Researcher: The surface this nanobody covers is a largely helical patch of a PIN domain-containing protein from Cyanophyceae, with both nonpolar and charged side chains.

The target sequence: MRRLVLDARPLIALLSSQDNYHKEAIKGFAQLPQEFGAVLTPLPILFEVYKFVAREQCPQVAQKALTIIKEETTIVPLEMETMQTTFDLVIQMTNWQGSLEDASVVVIAQKFNALIWTLDYRDLTWFKNIELWTPST

The starting nanobody: QVQLVEYGGGSVQAGGYLRLSCVASGSVSSVLLYGWYRQAPGKERELVASILSDGSTSYADSVKGRFTISRDNAKNTVYLQMNSLKPEDTAVYYCAAWVKERLLSFYWGQGTQVTVSS

Modeller: All structures and binding effects here are computed, and none of these binders has been made or measured. Numbering is sequential along each chain and follows no antibody scheme. Each round makes substitutions in the running best, initially the starting nanobody.

Researcher: In CDR1, the binder's L33 rests against target I26 and A30. What does L33R do?

Modeller: It is predicted to be very harmful, leaving no reliable binding pose. A charged group is probably hard to accommodate against those nonpolar helix residues.

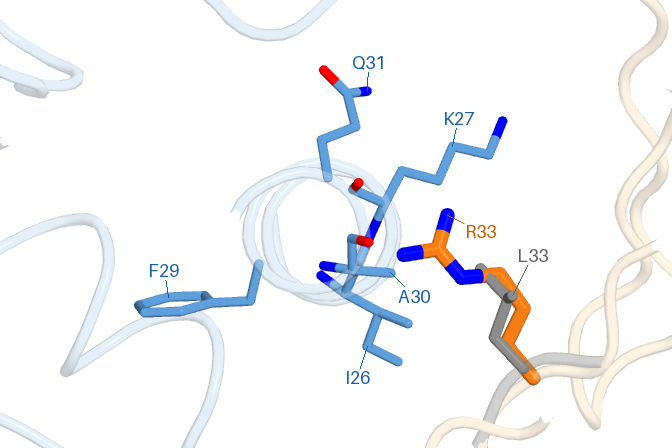
L33R is overlaid on the earlier pose near target I26 and A30, with the old side chain gray, the new one orange and target residues blue. Only one of the repeated predictions is pictured each time, with dashes for its possible hydrogen bonds; the text goes by what most predictions agree on, which may be fewer bonds.

Researcher: In CDR3, W98 contacts target L14, I26, F29 and A30, while K100 touches target L14 and I68. How does W98R/K100V fare?

Modeller: It scores far below the running best and cannot be placed with confidence. Burying arginine in a hydrophobic patch may be costly, but the shorter valine could also contribute.

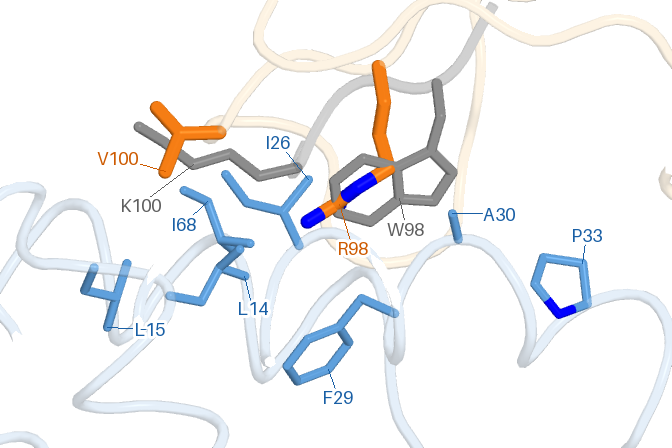
W98R/K100V is shown with target L14, I26, F29, A30 and I68.

Researcher: Further along CDR3, L104 meets target L32 and V39, and F106 lies against target A30 and P33. What about L104E/F106V?

Modeller: Predicted affinity falls sharply, and no dependable pose emerges. Glutamate brings charge to a nonpolar spot and valine covers less surface than phenylalanine, so either could be responsible.

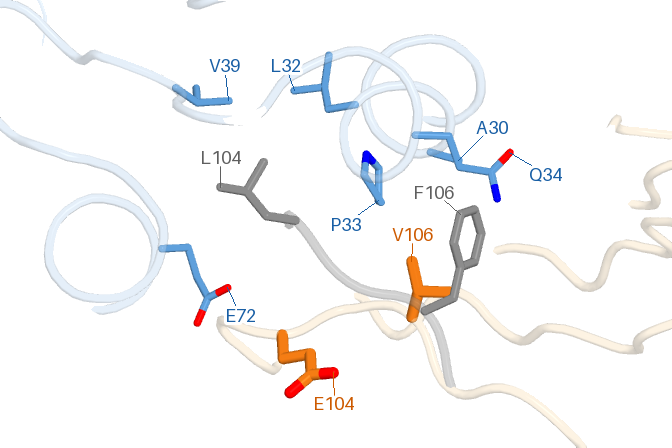
L104E/F106V is overlaid on the earlier pose near target A30, L32, P33 and V39.

Researcher: W98L/E101Y changes the tryptophan on that hydrophobic patch and a CDR3 glutamate touching target I68. What follows?

Modeller: The variant is much less likely to bind, by the model. Its placement is uncertain, and I cannot separate the smaller leucine's effect from that of trading an acid for a bulky ring.

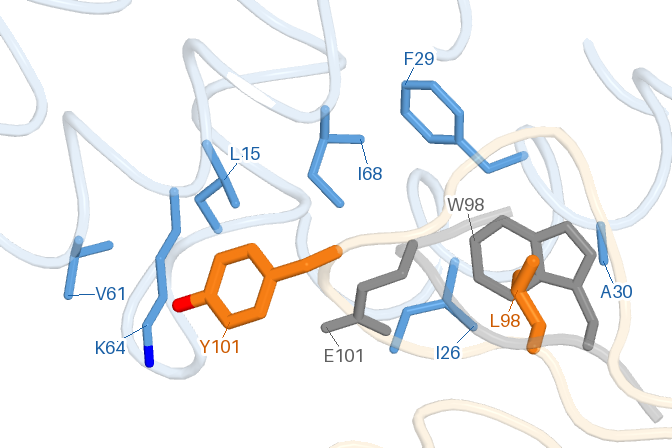
W98L/E101Y is shown with target I26, F29, A30 and I68.

Researcher: And W98F/F106A, replacing two binder rings that both touch target A30?

Modeller: That pair also scores far below the running best, without a convincing pose. Shrinking both side chains may remove too much nonpolar contact, though neither is singled out.

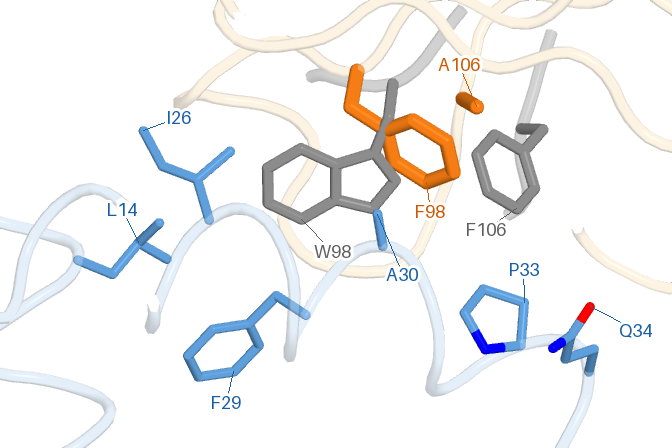
W98F/F106A is shown with target I26, F29, A30 and P33.

Researcher: L103 in CDR3 nestles against target F29, I68 and E72, and its backbone hydrogen bonds to that glutamate. What happens with L103P?

Modeller: Predicted affinity falls steeply, and the binding arrangement is unresolved. Proline lacks a backbone NH and restricts the loop's shape, so it could disrupt both the hydrogen bond and the side-chain fit.

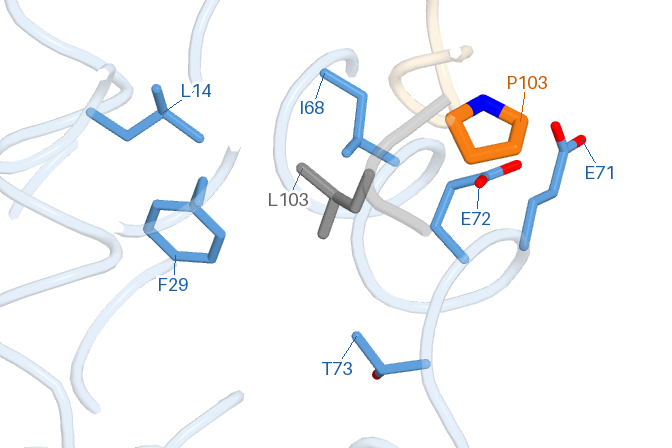
L103P is overlaid on the earlier pose near target F29, I68 and E72.

Researcher: Its CDR3 neighbour R102 only grazes target E72. What does R102L do?

Modeller: It is predicted to be very harmful, with no trustworthy pose. So slight a contact does not explain that, although arginine might supply longer-range attraction or support the loop.

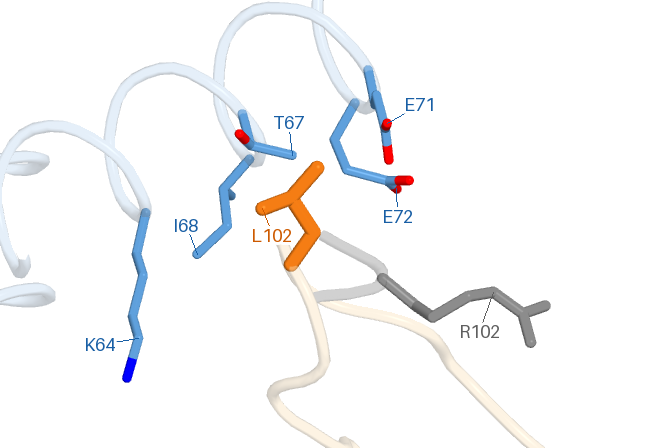
R102L is overlaid on the earlier pose near target I68, E71 and E72.

Researcher: What about F106H alone, where the binder's phenylalanine covers target A30 and P33?

Modeller: It scores above the starting design and becomes the running best. Histidine keeps both contacts and hydrogen bonds to the backbone of target A30, while framework Y37 loses its contact with target Q34. A ring with polar atoms seems to suit a spot offering both nonpolar surface and accessible backbone.

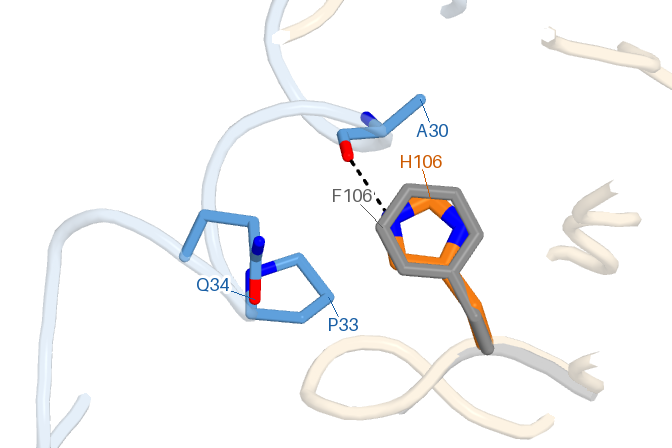
F106H is shown with target A30, P33 and Q34.

Researcher: In CDR2, S56 hydrogen bonds to target K23, and S58 to target K27. How does S56E/S58D fare?

Modeller: Predicted affinity rises, and both substitutions are carried forward. The binder's E56 forms salt bridges with both lysines, while D58 rests against target K27 and forms another with it. Complementary charge is the likely reason, though each substitution's share is unknown.

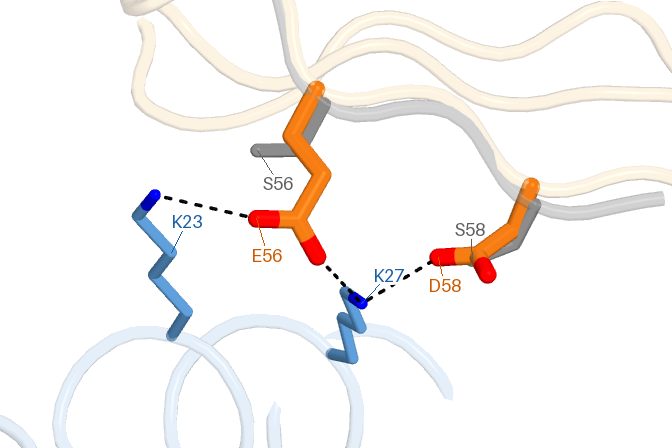
S56E/S58D is shown with target K23 and K27.

Researcher: Back in CDR3, E101 lies against target I68. What comes of E101N?

Modeller: It scores far below the running best. Asparagine still touches target I68, but the binder's H106 no longer sits snugly against target A30. Those contacts hardly explain so large a drop; the lost charge or a shift in the loop may matter.

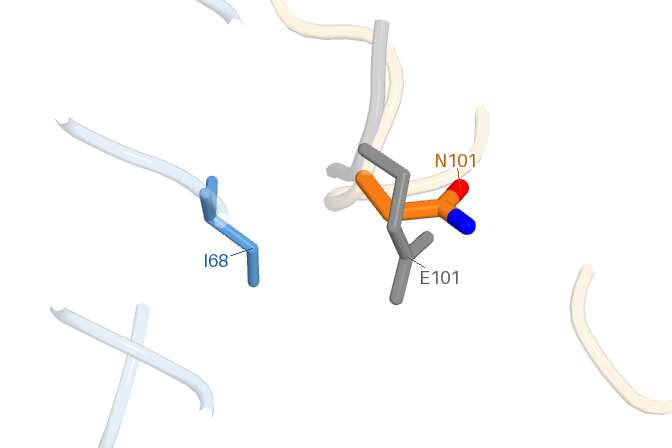
E101N is shown with target I68.

Researcher: The binder's W98 spans target L14, I26, F29 and A30, and its L104 touches target L32 and V39. What does W98I/L104Y do?

Modeller: This design is more likely to bind, by the model, and becomes the running best. I98 touches only target A30. Y104 keeps leucine's contacts, adds target P33, and hydrogen bonds to the backbone of target F36, while its own backbone bonds to target E72.

Elsewhere, the binder's Y37 gains a hydrogen bond to the backbone of target A30 as H106 loses its own. The binder's K100 leaves target L14 and I68 to touch target L15 and bond to its backbone. Tyrosine's reach and hydroxyl may offset the smaller residue at 98, but the gain belongs to the pair.

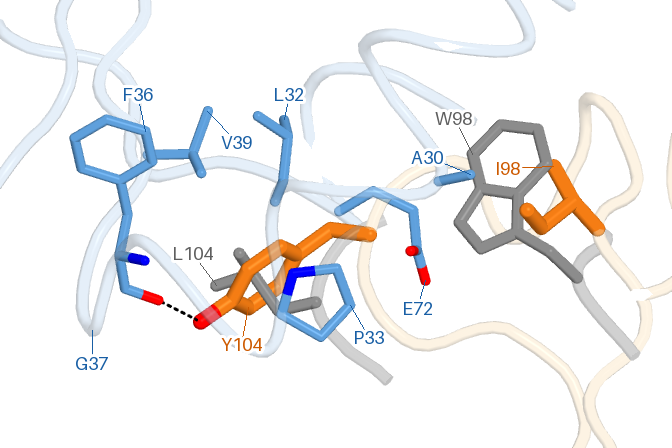
W98I/L104Y is shown with target A30, L32, P33, F36, V39 and E72.

Researcher: Y104R/S105Y replaces that tyrosine and the adjacent serine, which hydrogen bonds to target E72 through both backbone and side chain. What is the result?

Modeller: Predicted affinity falls a long way, with no reliable placement. Arginine may suit the nonpolar site poorly, and a ring at 105 may crowd target E72.

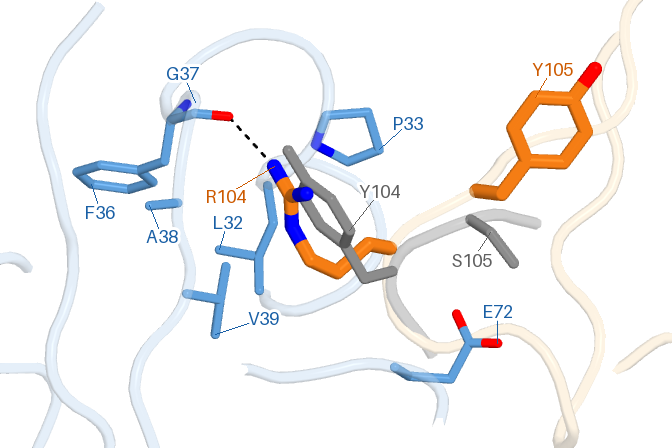
Y104R/S105Y is shown with target L32, P33, F36, V39 and E72.

Researcher: The binder's L103 now contacts target L14, F29, I68 and E72, beside Y104 on target L32, P33 and V39. What about L103D/Y104D?

Modeller: The pair is predicted to be very harmful, and no credible pose remains. Two acids would probably lose hydrophobic contact and be repelled by target E72.

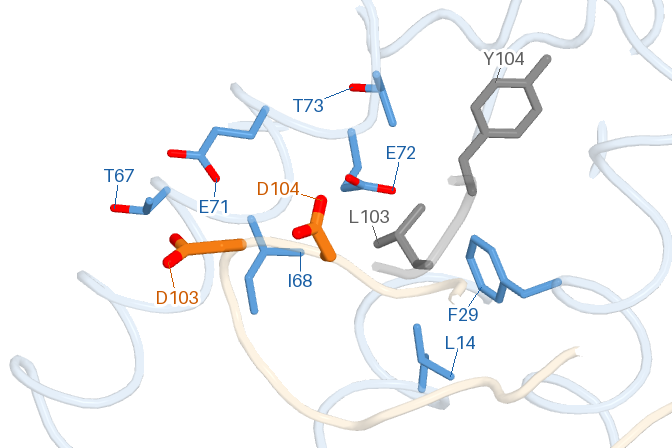
L103D/Y104D is overlaid on the earlier pose near target L14, F29, I68 and E72.

Researcher: The binder's own L32, in CDR1, touches target I26. How does L32S fare?

Modeller: It is much less likely to bind, by the model. Serine still reaches target I26, and CDR3 picks up contacts with target L11, F29 and E72. However, the binder's L33 loses target A30, and its Y37 and K100 lose their hydrogen bonds to the target backbone. Leucine's bulk may help seat the wider interface.

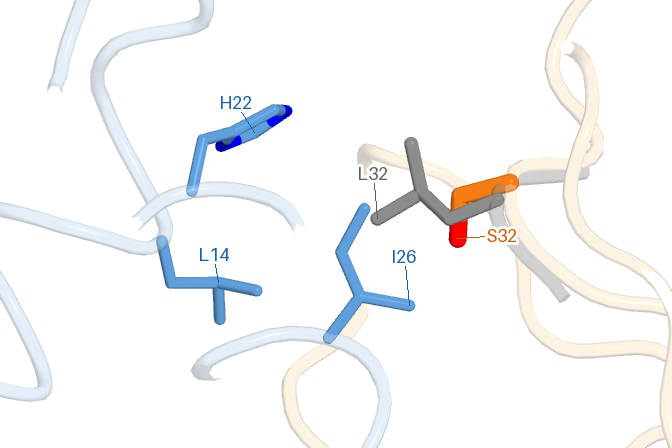
L32S is shown with target L14, H22 and I26.

Researcher: S105G removes the CDR3 hydroxyl that bonds to target E72. What happens in this round?

Modeller: The variant scores far below the running best. Glycine keeps only the backbone bond. The binder's R102 gains a salt bridge with target E72 and L103 reaches target L11 and I69, but its K100 and E101 lose target L15 and I68, respectively. The missing hydroxyl and added flexibility probably unsettle the loop.

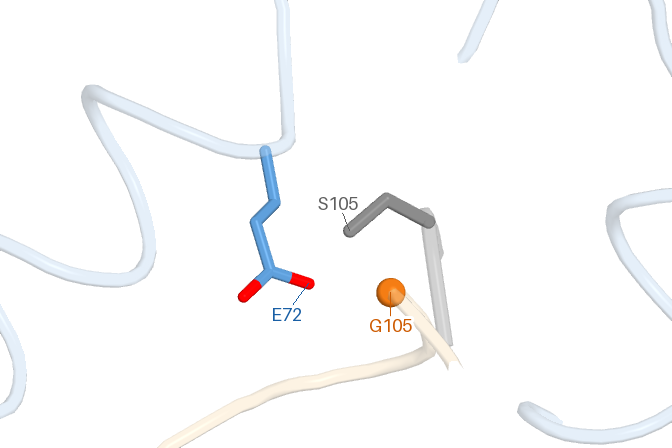
S105G is shown with target E72.

Researcher: The binder's E56 pairs with target K23 and K27, and S105 bonds to target E72. What does E56D/S105K do?

Modeller: Predicted affinity falls sharply. D56 pairs only with target K27. K105 touches target E72 and keeps the backbone bond, but the new salt bridge there comes from the binder's R102. Its K100 and E101 again lose their contacts. The shorter acid, the missing hydroxyl or both could be responsible.

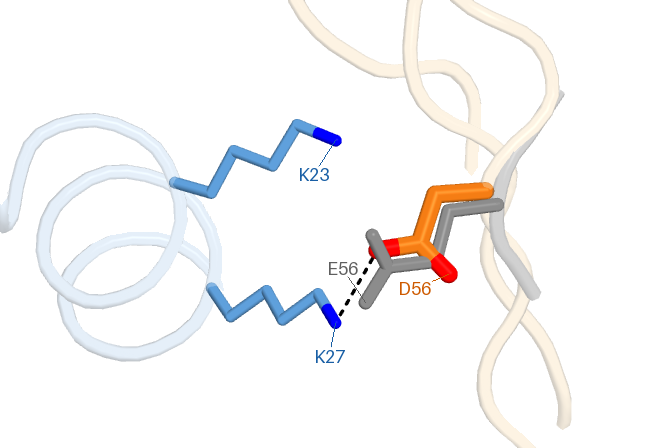
E56D is shown with target K23 and K27.

Researcher: Which design comes out best overall?

Modeller: The one carrying S56E/S58D/W98I/L104Y/F106H. It scores far above the start and has a confidently predicted interface, in which H106 hydrogen bonds to the backbone of target F29.

Its sequence: QVQLVEYGGGSVQAGGYLRLSCVASGSVSSVLLYGWYRQAPGKERELVASILSDGETDYADSVKGRFTISRDNAKNTVYLQMNSLKPEDTAVYYCAAIVKERLYSHYWGQGTQVTVSS

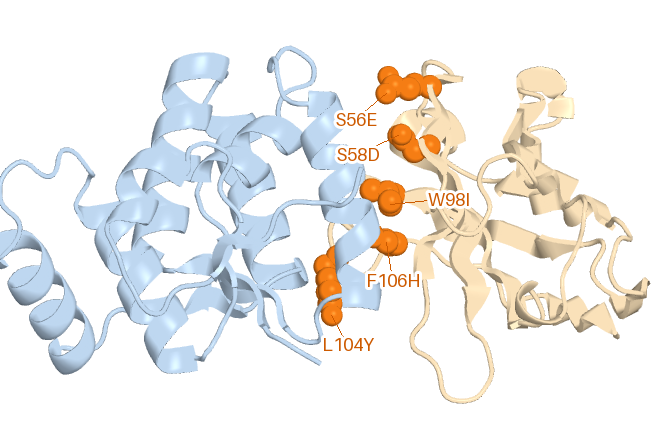
The final complex shows the target in pale blue and the binder in pale orange, with side chains that differ from the start as orange spheres.

Researcher: What does this target want from a binder?

Modeller: The predictions favor a hydrophobic centre with well-placed polar partners. Leucines at binder positions 32 and 33 cover the helix around target I26, and another at 103 fits against target L14, F29 and I68. In CDR2, the favored combination is glutamate at 56 and aspartate at 58, joining D54 opposite the target's K23 and K27. In CDR3, it is tyrosine at 104 together with isoleucine at 98, serine at 105 for target E72, and histidine at 106, with both rings hydrogen bonding to the target backbone.

The predictions also favor keeping the binder's E101 and R102, despite their modest contacts. They disfavor serine at 32, arginine at 33, proline at 103 and glycine at 105. Charge at binder positions 98, 103 or 104 also looks best avoided, though that evidence comes only from paired substitutions.